# Nanobody variants against a Nitrospirota TonB family protein

Target, a TonB family protein from Nitrospirota: MEDDDVDMLPEVHVHGLRLHAGQQRRPIPLRMPLPTIPPSLRGEPLDAWMRVRFLVKATGEATMVVLEPTDHRELTLAAVDVLERWTFLPQMDGDTPVDGELTVKIHFRTP

Starting nanobody, numbered sequentially along the chain: DVQLQASGGGSVQAGGSLRLSCVASQNISIFEQMGWYRQVPGSQRERVALILNDLPLAAGSVEGRFTISRDNAKNSIYLQMNNLKPEDSAVYYCRAVRTEIYWGQGTQVTVSS

Structure prediction before any mutation:
């Protein structure tokens, strides 16, 4: 009965967060609220993505810039509202915080 | 140093139109994102419209009524506001982003019923 209450769950995947061995430490997200798919886009299969860049100051203050929006304007706007609330640890040069940036791809997919 | 100067606000009756302008002190082609935000006292600034290179996006609450545009030759972006409503009354700010965020000083829009 509990499974009958949820026929479809929206999936949101974020790419580009992995650190690799030998790479300089990039900004690290602390809080990453994920966008919800707008009601107008539910009930149809969705396979969309966007690319965003976070400009993260040494203080941890961040600014989000959309590099490539989704092909669904309402989805892009909903995502921007949420992505602007992400928080970060700054990029580090040894023990010293420095300005840095992080680019991620966000994939919106429903079955 | 980049400075943004917003202008074009004023008082208008509901149903009227206004056109806001934002002039940059430098070539605006360097910005990856520009936009218009608005704020009423006691609230956070809310996004009204963005322009991503050549792609204008308006918030759902103003879609069909407000249009953002860019004129690189005049180092300006604009917000054409049509069918204005009293709830559109606010201070409107332009914003530009490249490696830093730049804000204009704001221009007051007042819509009377």
């Amino acid at each position: 009965m509990e499974d009958d209450d949820v026929d479809m769950l929206p999936e949101v995947h974020v790419h580009g967060l992995r650190l690799h061995a030998g790479q300089q430490r990039r900004p690290i997200p602390l809080r990453m609220p994920l966008p919800t798919i707008p009601p107008s886009l539910r009930g149809e299969p969705l396979d969309a993505w966007m690319r965003v860049r976070f400009l993260v100051k040494a203080t941890g203050e961040a600014t989000m810039v959309v590099l490539e929006p989704t092909d669904h304007r309402e989805l892009t706007l909903a995502a921007v509202d949420v992505l602007e609330r992400w928080t970060f640890l700054p990029q580090m040069d040894g023990d010293t915080p420095v300005d840095g940036e992080l680019t991620v791809k966000i994939h919106f997919r429903t079955p | 140093d980049v400075q943004l100067q917003a202008s074009g606000g004023g008082s208008v009756q509901a149903g009227g139109s206004l056109r806001l302008s934002c002039v940059a002190s430098q070539n605006i082609s360097i910005f990856e994102q520009m936009g218009w935000y608005r704020q009423v006292p006691g609230s956070q600034r809310e996004r009204v419209a963005l322009i991503l290179n050549d792609l204008p996006l308006a918030a759902g609450s103003v879609e069909g009524r407000f249009t953002i545009s860019r004129d690189n030759a005049k180092n300006s972006i604009y917000l054409q506001m049509n069918n204005l409503k009293p709830e559109d009354s606010a201070v409107y700010y332009c914003r530009a982003v490249r490696t830093e965020i730049y804000w204009g000083q704001g221009t007051q829009v007042t819509v009377s019923s």

All structures and binding effects here were computed rather than measured, and may be mistaken.

Variant 1. L55I/L57K/A59P changed CDR2 of the starting nanobody, where Leu55 lay against target Pro69, Leu57 against target Arg73, and Ala59 grazed target Leu77. Computed binding went down. The model could not place the variant reliably. A lysine near the target's arginine may have been repelled, but the three changes were not separated.

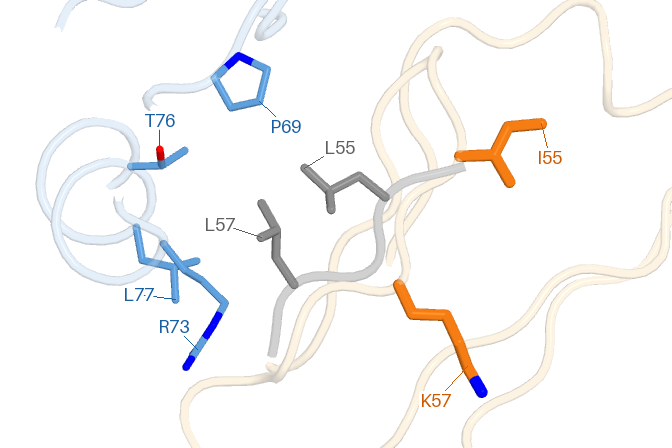
L57K and L55I overlaid on the parent pose near target Pro69 and Arg73, with old side chains gray, new ones orange and target residues blue. The close-ups each come from a single predicted structure, whose polar contacts are dashed; some don't hold up in repeat predictions, and the text doesn't count them.

Variant 2. Q33W replaced a CDR1 glutamine that hydrogen-bonded to the backbone of Val66, in a target strand. Predicted affinity decreased, and no dependable pose emerged. The bulky indole probably could not reproduce the glutamine's bond in the space available.

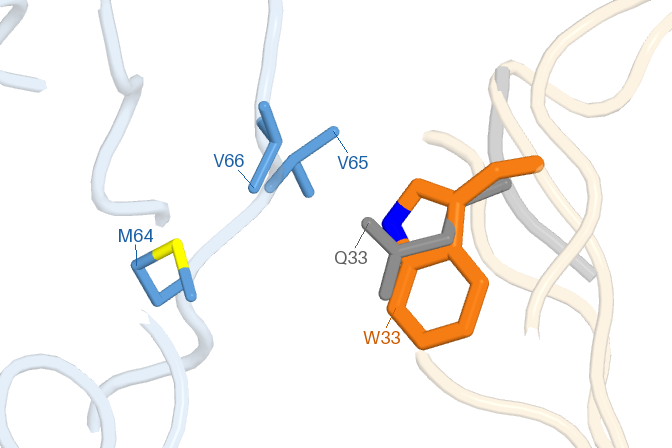
Q33W overlaid on the parent pose, beside target Met64, Val65 and Val66.

Variant 3. E32N/L52E/T99V touched all three CDRs. Glu32 had formed a salt bridge with target Arg53, Leu52 had rested on target Val66 and Pro69, and Thr99 had brushed target Leu55. By the model, the variant was less likely to bind. Its placement was uncertain; losing the salt bridge and putting a charge against nonpolar residues could both have contributed.

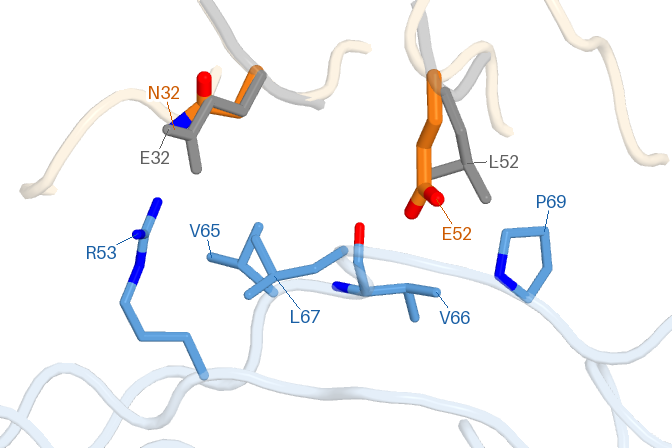
L52E and E32N overlaid on the parent pose, near target Arg53, Val66 and Pro69.

Variant 4. I101V shortened a CDR3 side chain that sat against Thr63, in a target strand. Predicted affinity increased greatly, and this became the parent sequence. Val101 kept the contact, while nanobody Leu57 gained one with target Leu77. Removing a methyl group may have let the nanobody settle better, though the contacts hardly explain so large an effect.

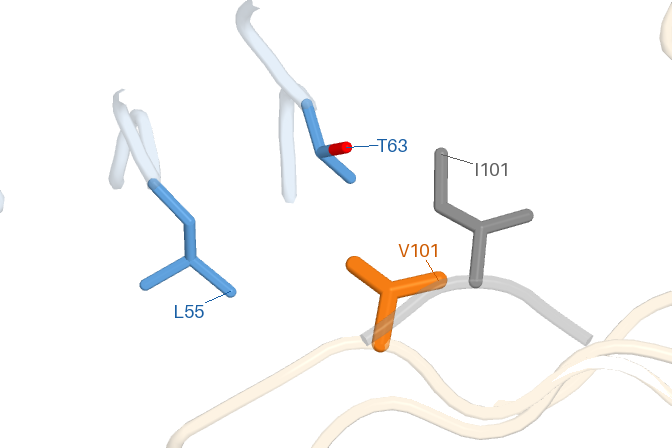
I101V with target Leu55 and Thr63.

Variant 5. E32Q removed the charge from the CDR1 residue paired with target Arg53. Computed binding went down. Gln32 lay against target Val65 instead, and a polar amide on that nonpolar side chain was probably poor compensation for the salt bridge.

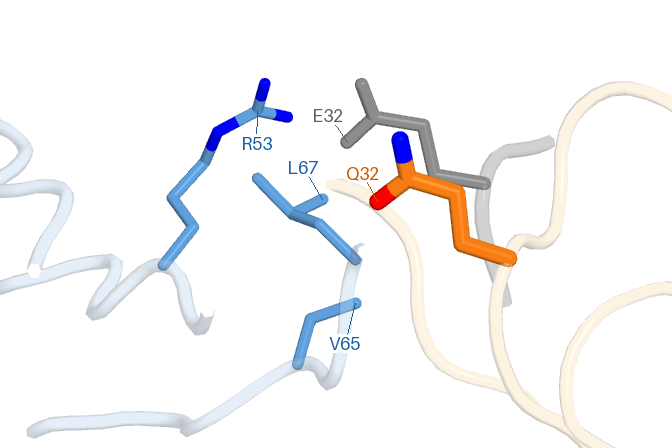
E32Q with target Arg53, Val65 and Leu67.

Variant 6. E32L/L57I/A58F replaced the same glutamate and two CDR2 residues facing a target helix: Leu57, in contact with Arg73 and Leu77, and Ala58, just reaching Leu77. Predicted affinity fell sharply. The model found no convincing arrangement for the pair. Branching at nanobody position 57 or a ring at 58 might have crowded the helix, but no single change could be blamed.

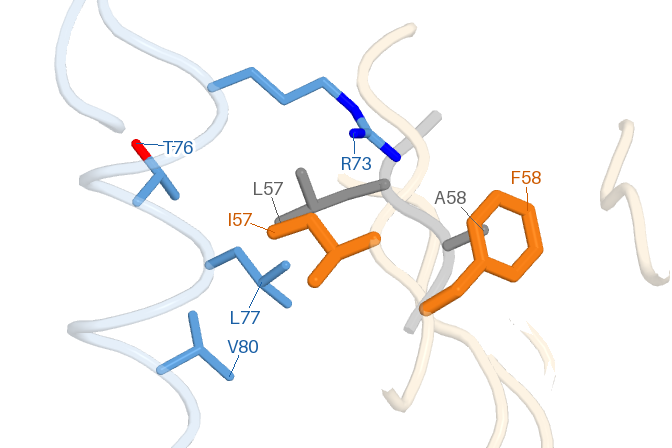
L57I and A58F with target Arg73, Thr76, Leu77 and Val80.

Variant 7. L55E/A58S put polar groups in CDR2, where Leu55 had covered target Pro69 and Ala58 had skimmed target Leu77. The model rated the variant less likely to bind. Glu55 made no lasting contact, and Ser58 only grazed target Arg73 and Leu77. Losing the nonpolar cover on the proline was a plausible cause.

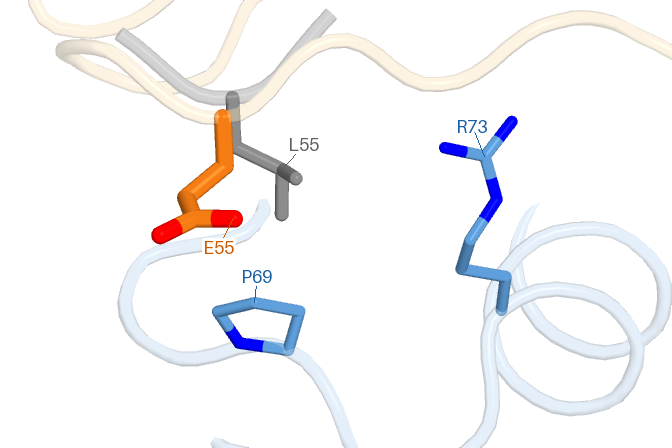
L55E with target Pro69 and Arg73.

Variant 8. V97I added a methyl group to the CDR3 residue resting on Val65, in a target strand. Computed binding went up, and the change was carried forward. Ile97 had the same partner and may have fitted it more snugly in this parent sequence.

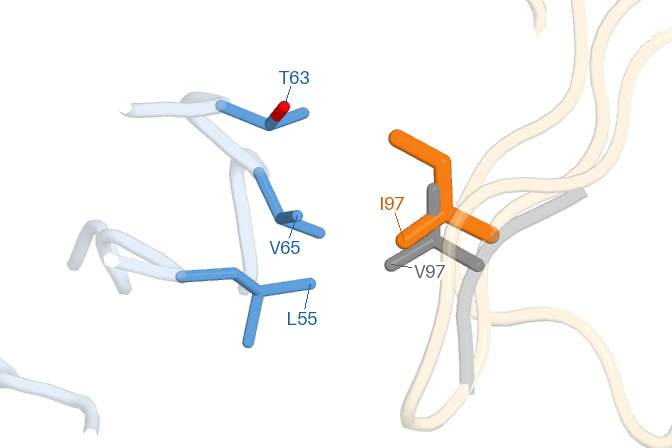
V97I with target Leu55, Thr63 and Val65.

Variant 9. L57S/I97L altered CDR2 Leu57, then against target Arg73, and CDR3 Ile97, against target Val65. The variant was much less likely to bind, by the model, and had no reliable pose. Serine offered little nonpolar surface and leucine branches differently from isoleucine, so either contact could have suffered.

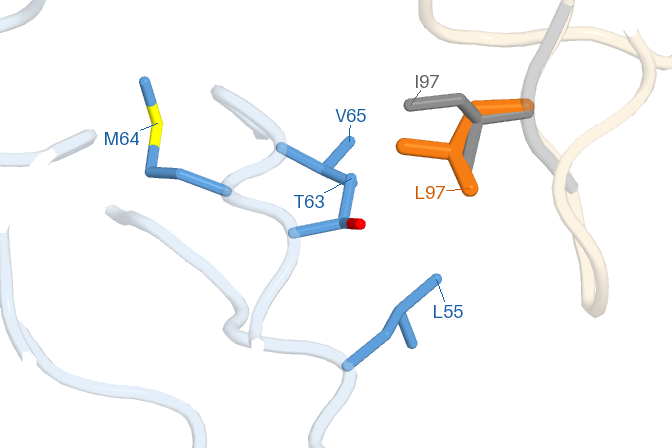
I97L overlaid on the parent pose, near target Thr63 and Val65.

Variant 10. L52V/P56G trimmed two CDR2 residues. Leu52 had touched target Val66 and Pro69, while Pro56 had only brushed target Arg73. Predicted affinity increased, and both changes entered the parent sequence. Val52 kept only the Val66 contact, and Gly56 stayed marginal. A smaller side chain and a more flexible backbone may together have eased the loop's fit.

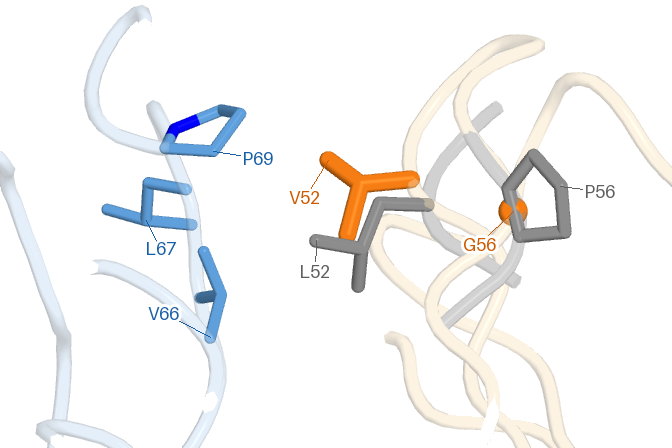
L52V and P56G with target Val66, Leu67 and Pro69.

Variant 11. Q33T shortened the CDR1 glutamine, which now lay along target Val65 as well as bonding to the Val66 backbone. Computed binding dropped. Thr33 kept the hydrogen bond but lost the Val65 contact, suggesting that the glutamine's length mattered too.

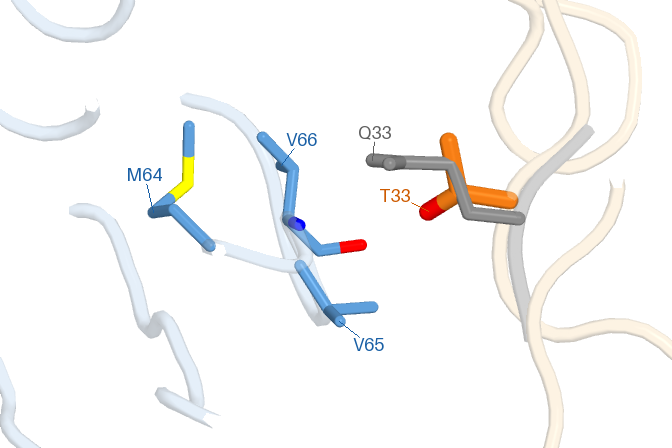
Q33T with target Met64, Val65 and Val66.

Variant 12. Q33G/V52L removed that glutamine's side chain and restored leucine at CDR2 position 52, where valine had met target Val66. Predicted affinity decreased steeply. No trustworthy complex was modelled. Glycine could supply neither of the glutamine's side-chain interactions, a likely cause, although the leucine may have added to the loss.

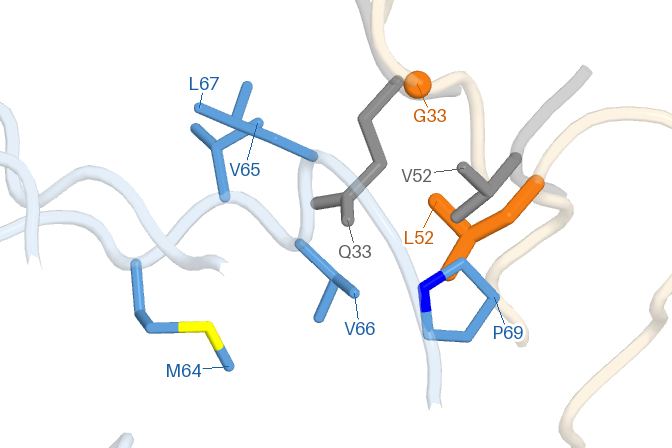
V52L and Q33G overlaid on the parent pose, near target Val65, Val66 and Pro69.

Variant 13. E32L/N53K/R95Q made a change in each CDR. Glu32 had paired with target Arg53 and touched target Leu67, Asn53 had no stable partner, and Arg95 had grazed target Thr63 and Met64. Computed binding went up, making this the parent sequence. Leu32 lay against target Val65 and Leu67, while Lys53 and Gln95 made only glancing contacts. Nanobody Gln33 gained a hydrogen bond to the target Met64 backbone, and nanobody Leu55 reached target Arg73. Nonpolar contact and the added bond may have outweighed the lost salt bridge, but the gain belonged to the three changes together.

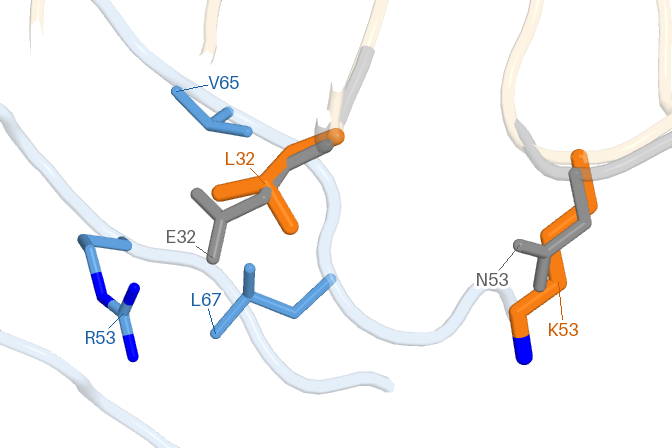
E32L and N53K with target Arg53, Val65 and Leu67.

Variant 14. K53R/G56N/I97T changed two CDR2 residues that had lightly touched target Leu67 and Arg73, respectively, and the CDR3 isoleucine on target Val65. By the model, binding became much less likely. Nanobody Arg53 and Val52 reached target Pro69, the Asn56 backbone bonded to target Arg73, and nanobody Val101 met target Leu55. Thr97 stayed on Val65, but nanobody Leu32 lost that partner and Gln33 lost its bond to target Met64. A hydroxyl on the nonpolar patch may have cost more than the new contacts returned.

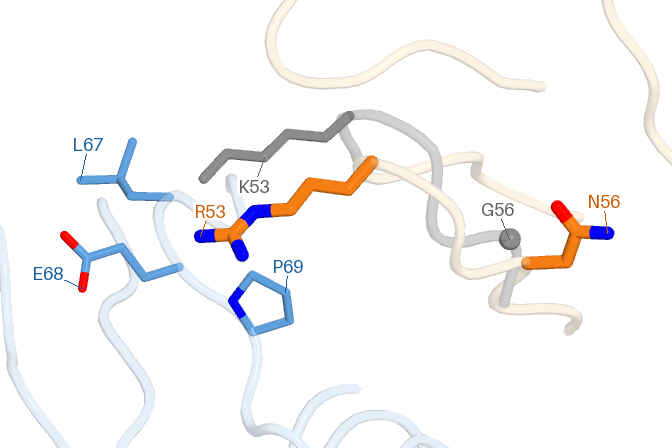
K53R and G56N with target Leu67, Glu68 and Pro69.

Variant 15. I97V returned the CDR3 residue on target Val65 to valine. Predicted affinity was essentially unchanged, and the parent sequence kept isoleucine. Val97 held the same contact, so the extra methyl group's earlier benefit apparently depended on the surrounding residues.

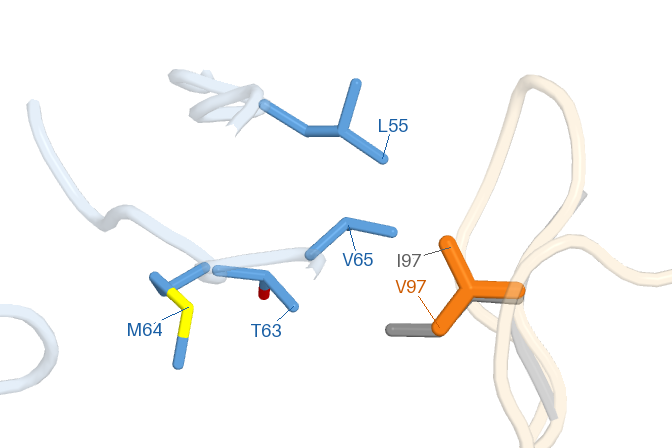
I97V with target Leu55, Thr63, Met64 and Val65.

Variant 16. A58M lengthened a CDR2 residue that just reached target Leu77. Computed binding stayed about level, and the change was not kept. Met58 only skimmed target Arg73 and Leu77, probably remaining at the rim of the interface.

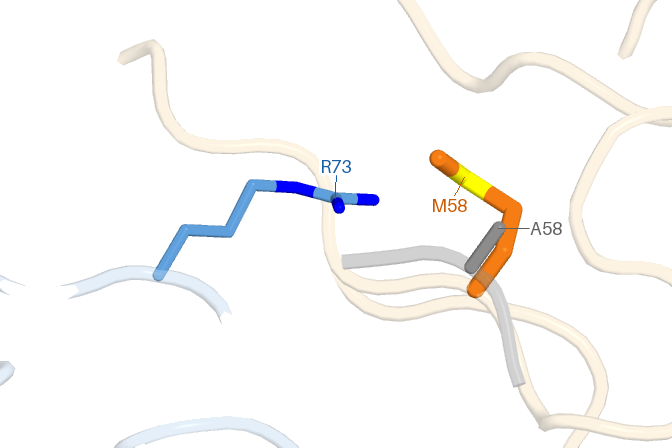
A58M with target Arg73.

Variant 17. Q33E put a charge on the CDR1 residue that bonded to the backbone of target Met64 and Val66 and lay along Val65. Computed binding went down sharply. Glu33 kept the Val65 and Val66 contacts but lost the Met64 bond. Glutamine's amide can both donate and accept hydrogen bonds, whereas a carboxylate only accepts and is costly to bury, which likely explained the drop.

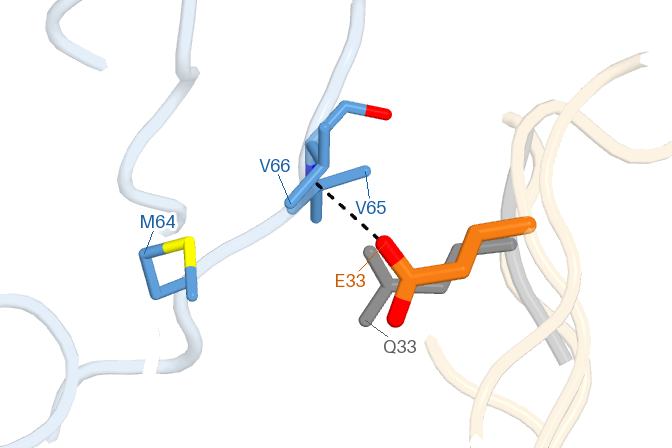
Q33E with target Met64, Val65 and Val66.

Variant 18. L50I/L57Y/I97F replaced CDR2 Leu50, which had brushed target Val80, CDR2 Leu57, now against target Thr76, and CDR3 Ile97, on target Val65. The model found it about as likely to bind, so the parent sequence stood. Ile50 remained marginal, Tyr57 spread over target Arg73, Thr76 and Leu77, and Phe97 covered target Leu55, Val65 and Leu67. Nanobody residues 52, 53 and 101 also gained contacts. Those gains may have been offset as nanobody Leu32, Gln33 and Leu55 lost hold of target Val65, Met64 and Pro69, respectively.

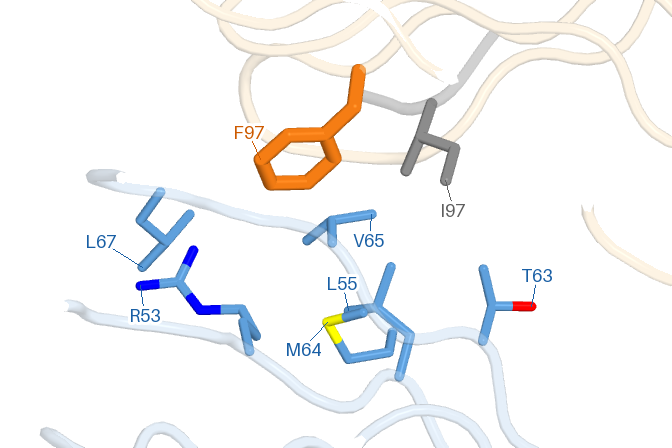
I97F with target Leu55, Val65, Leu67 and nearby residues.

Variant 19. V52L/K53L/A58S changed CDR2, where Val52 sat on target Val66, and Lys53 and Ala58 grazed target Leu67 and Leu77. Predicted affinity decreased greatly. Leu52 added target Pro69, Leu53 had no consistent partner, and Ser58 stayed peripheral. Nanobody Leu55 lost target Arg73 and Leu57 lost target Thr76, suggesting that the changes together shifted the loop away from the helix.

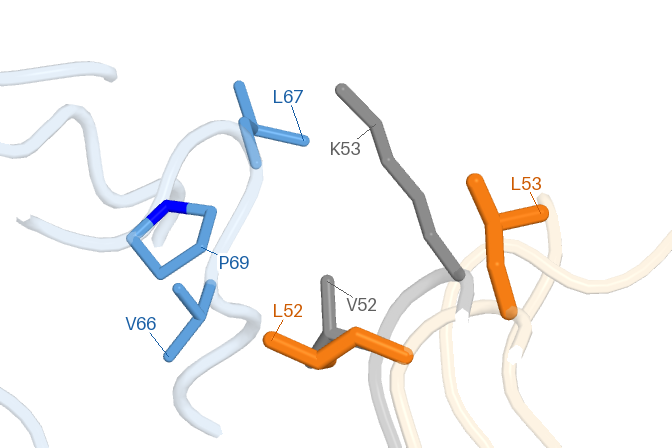
V52L and K53L with target Val66, Leu67 and Pro69.

The best design was variant 13, carrying E32L/L52V/N53K/P56G/R95Q/V97I/I101V. Its interface was modelled with confidence, and its predicted affinity was far above that of the starting nanobody.

Final sequence: DVQLQASGGGSVQAGGSLRLSCVASQNISIFLQMGWYRQVPGSQRERVALIVKDLGLAAGSVEGRFTISRDNAKNSIYLQMNNLKPEDSAVYYCQAIRTEVYWGQGTQVTVSS

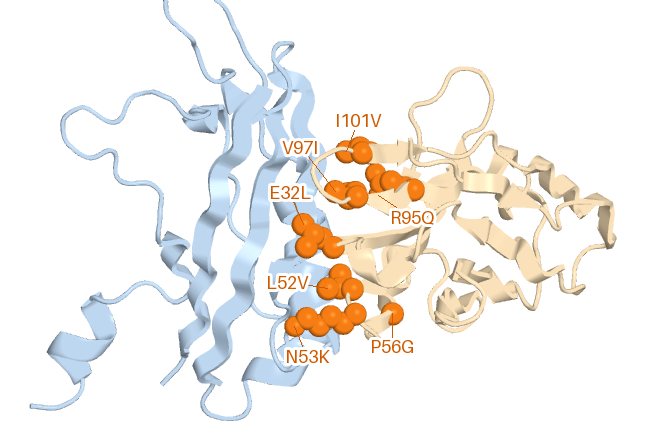
The final complex, with the target pale blue, the nanobody pale orange and side chains that differ from the start as orange spheres.

Along the target strand from Thr63 to Leu67, the predictions favor glutamine at nanobody position 33, bonding to the Met64 and Val66 backbone. Nonpolar nanobody side chains surround it: Leu32 on target Val65 and Leu67, Val52 on Val66, isoleucine or valine at 97 on Val65, and Val101, preferred to isoleucine, on Thr63. At the target's Pro69 and the following helix, they favor keeping nanobody Leu55 and Leu57. Framework Arg47 touched target Val80 and formed salt bridges with Asp81 and Glu84, and framework Glu63 paired with target Arg73; neither framework residue was varied.

The predictions argue against replacing nanobody Gln33, or giving up the salt bridge at position 32 for a polar amide. On weaker evidence from combined changes, they also disfavor charged or small polar side chains at nanobody positions 52, 55, 57 and 97. Added bulk and extra contacts did not by themselves raise computed binding.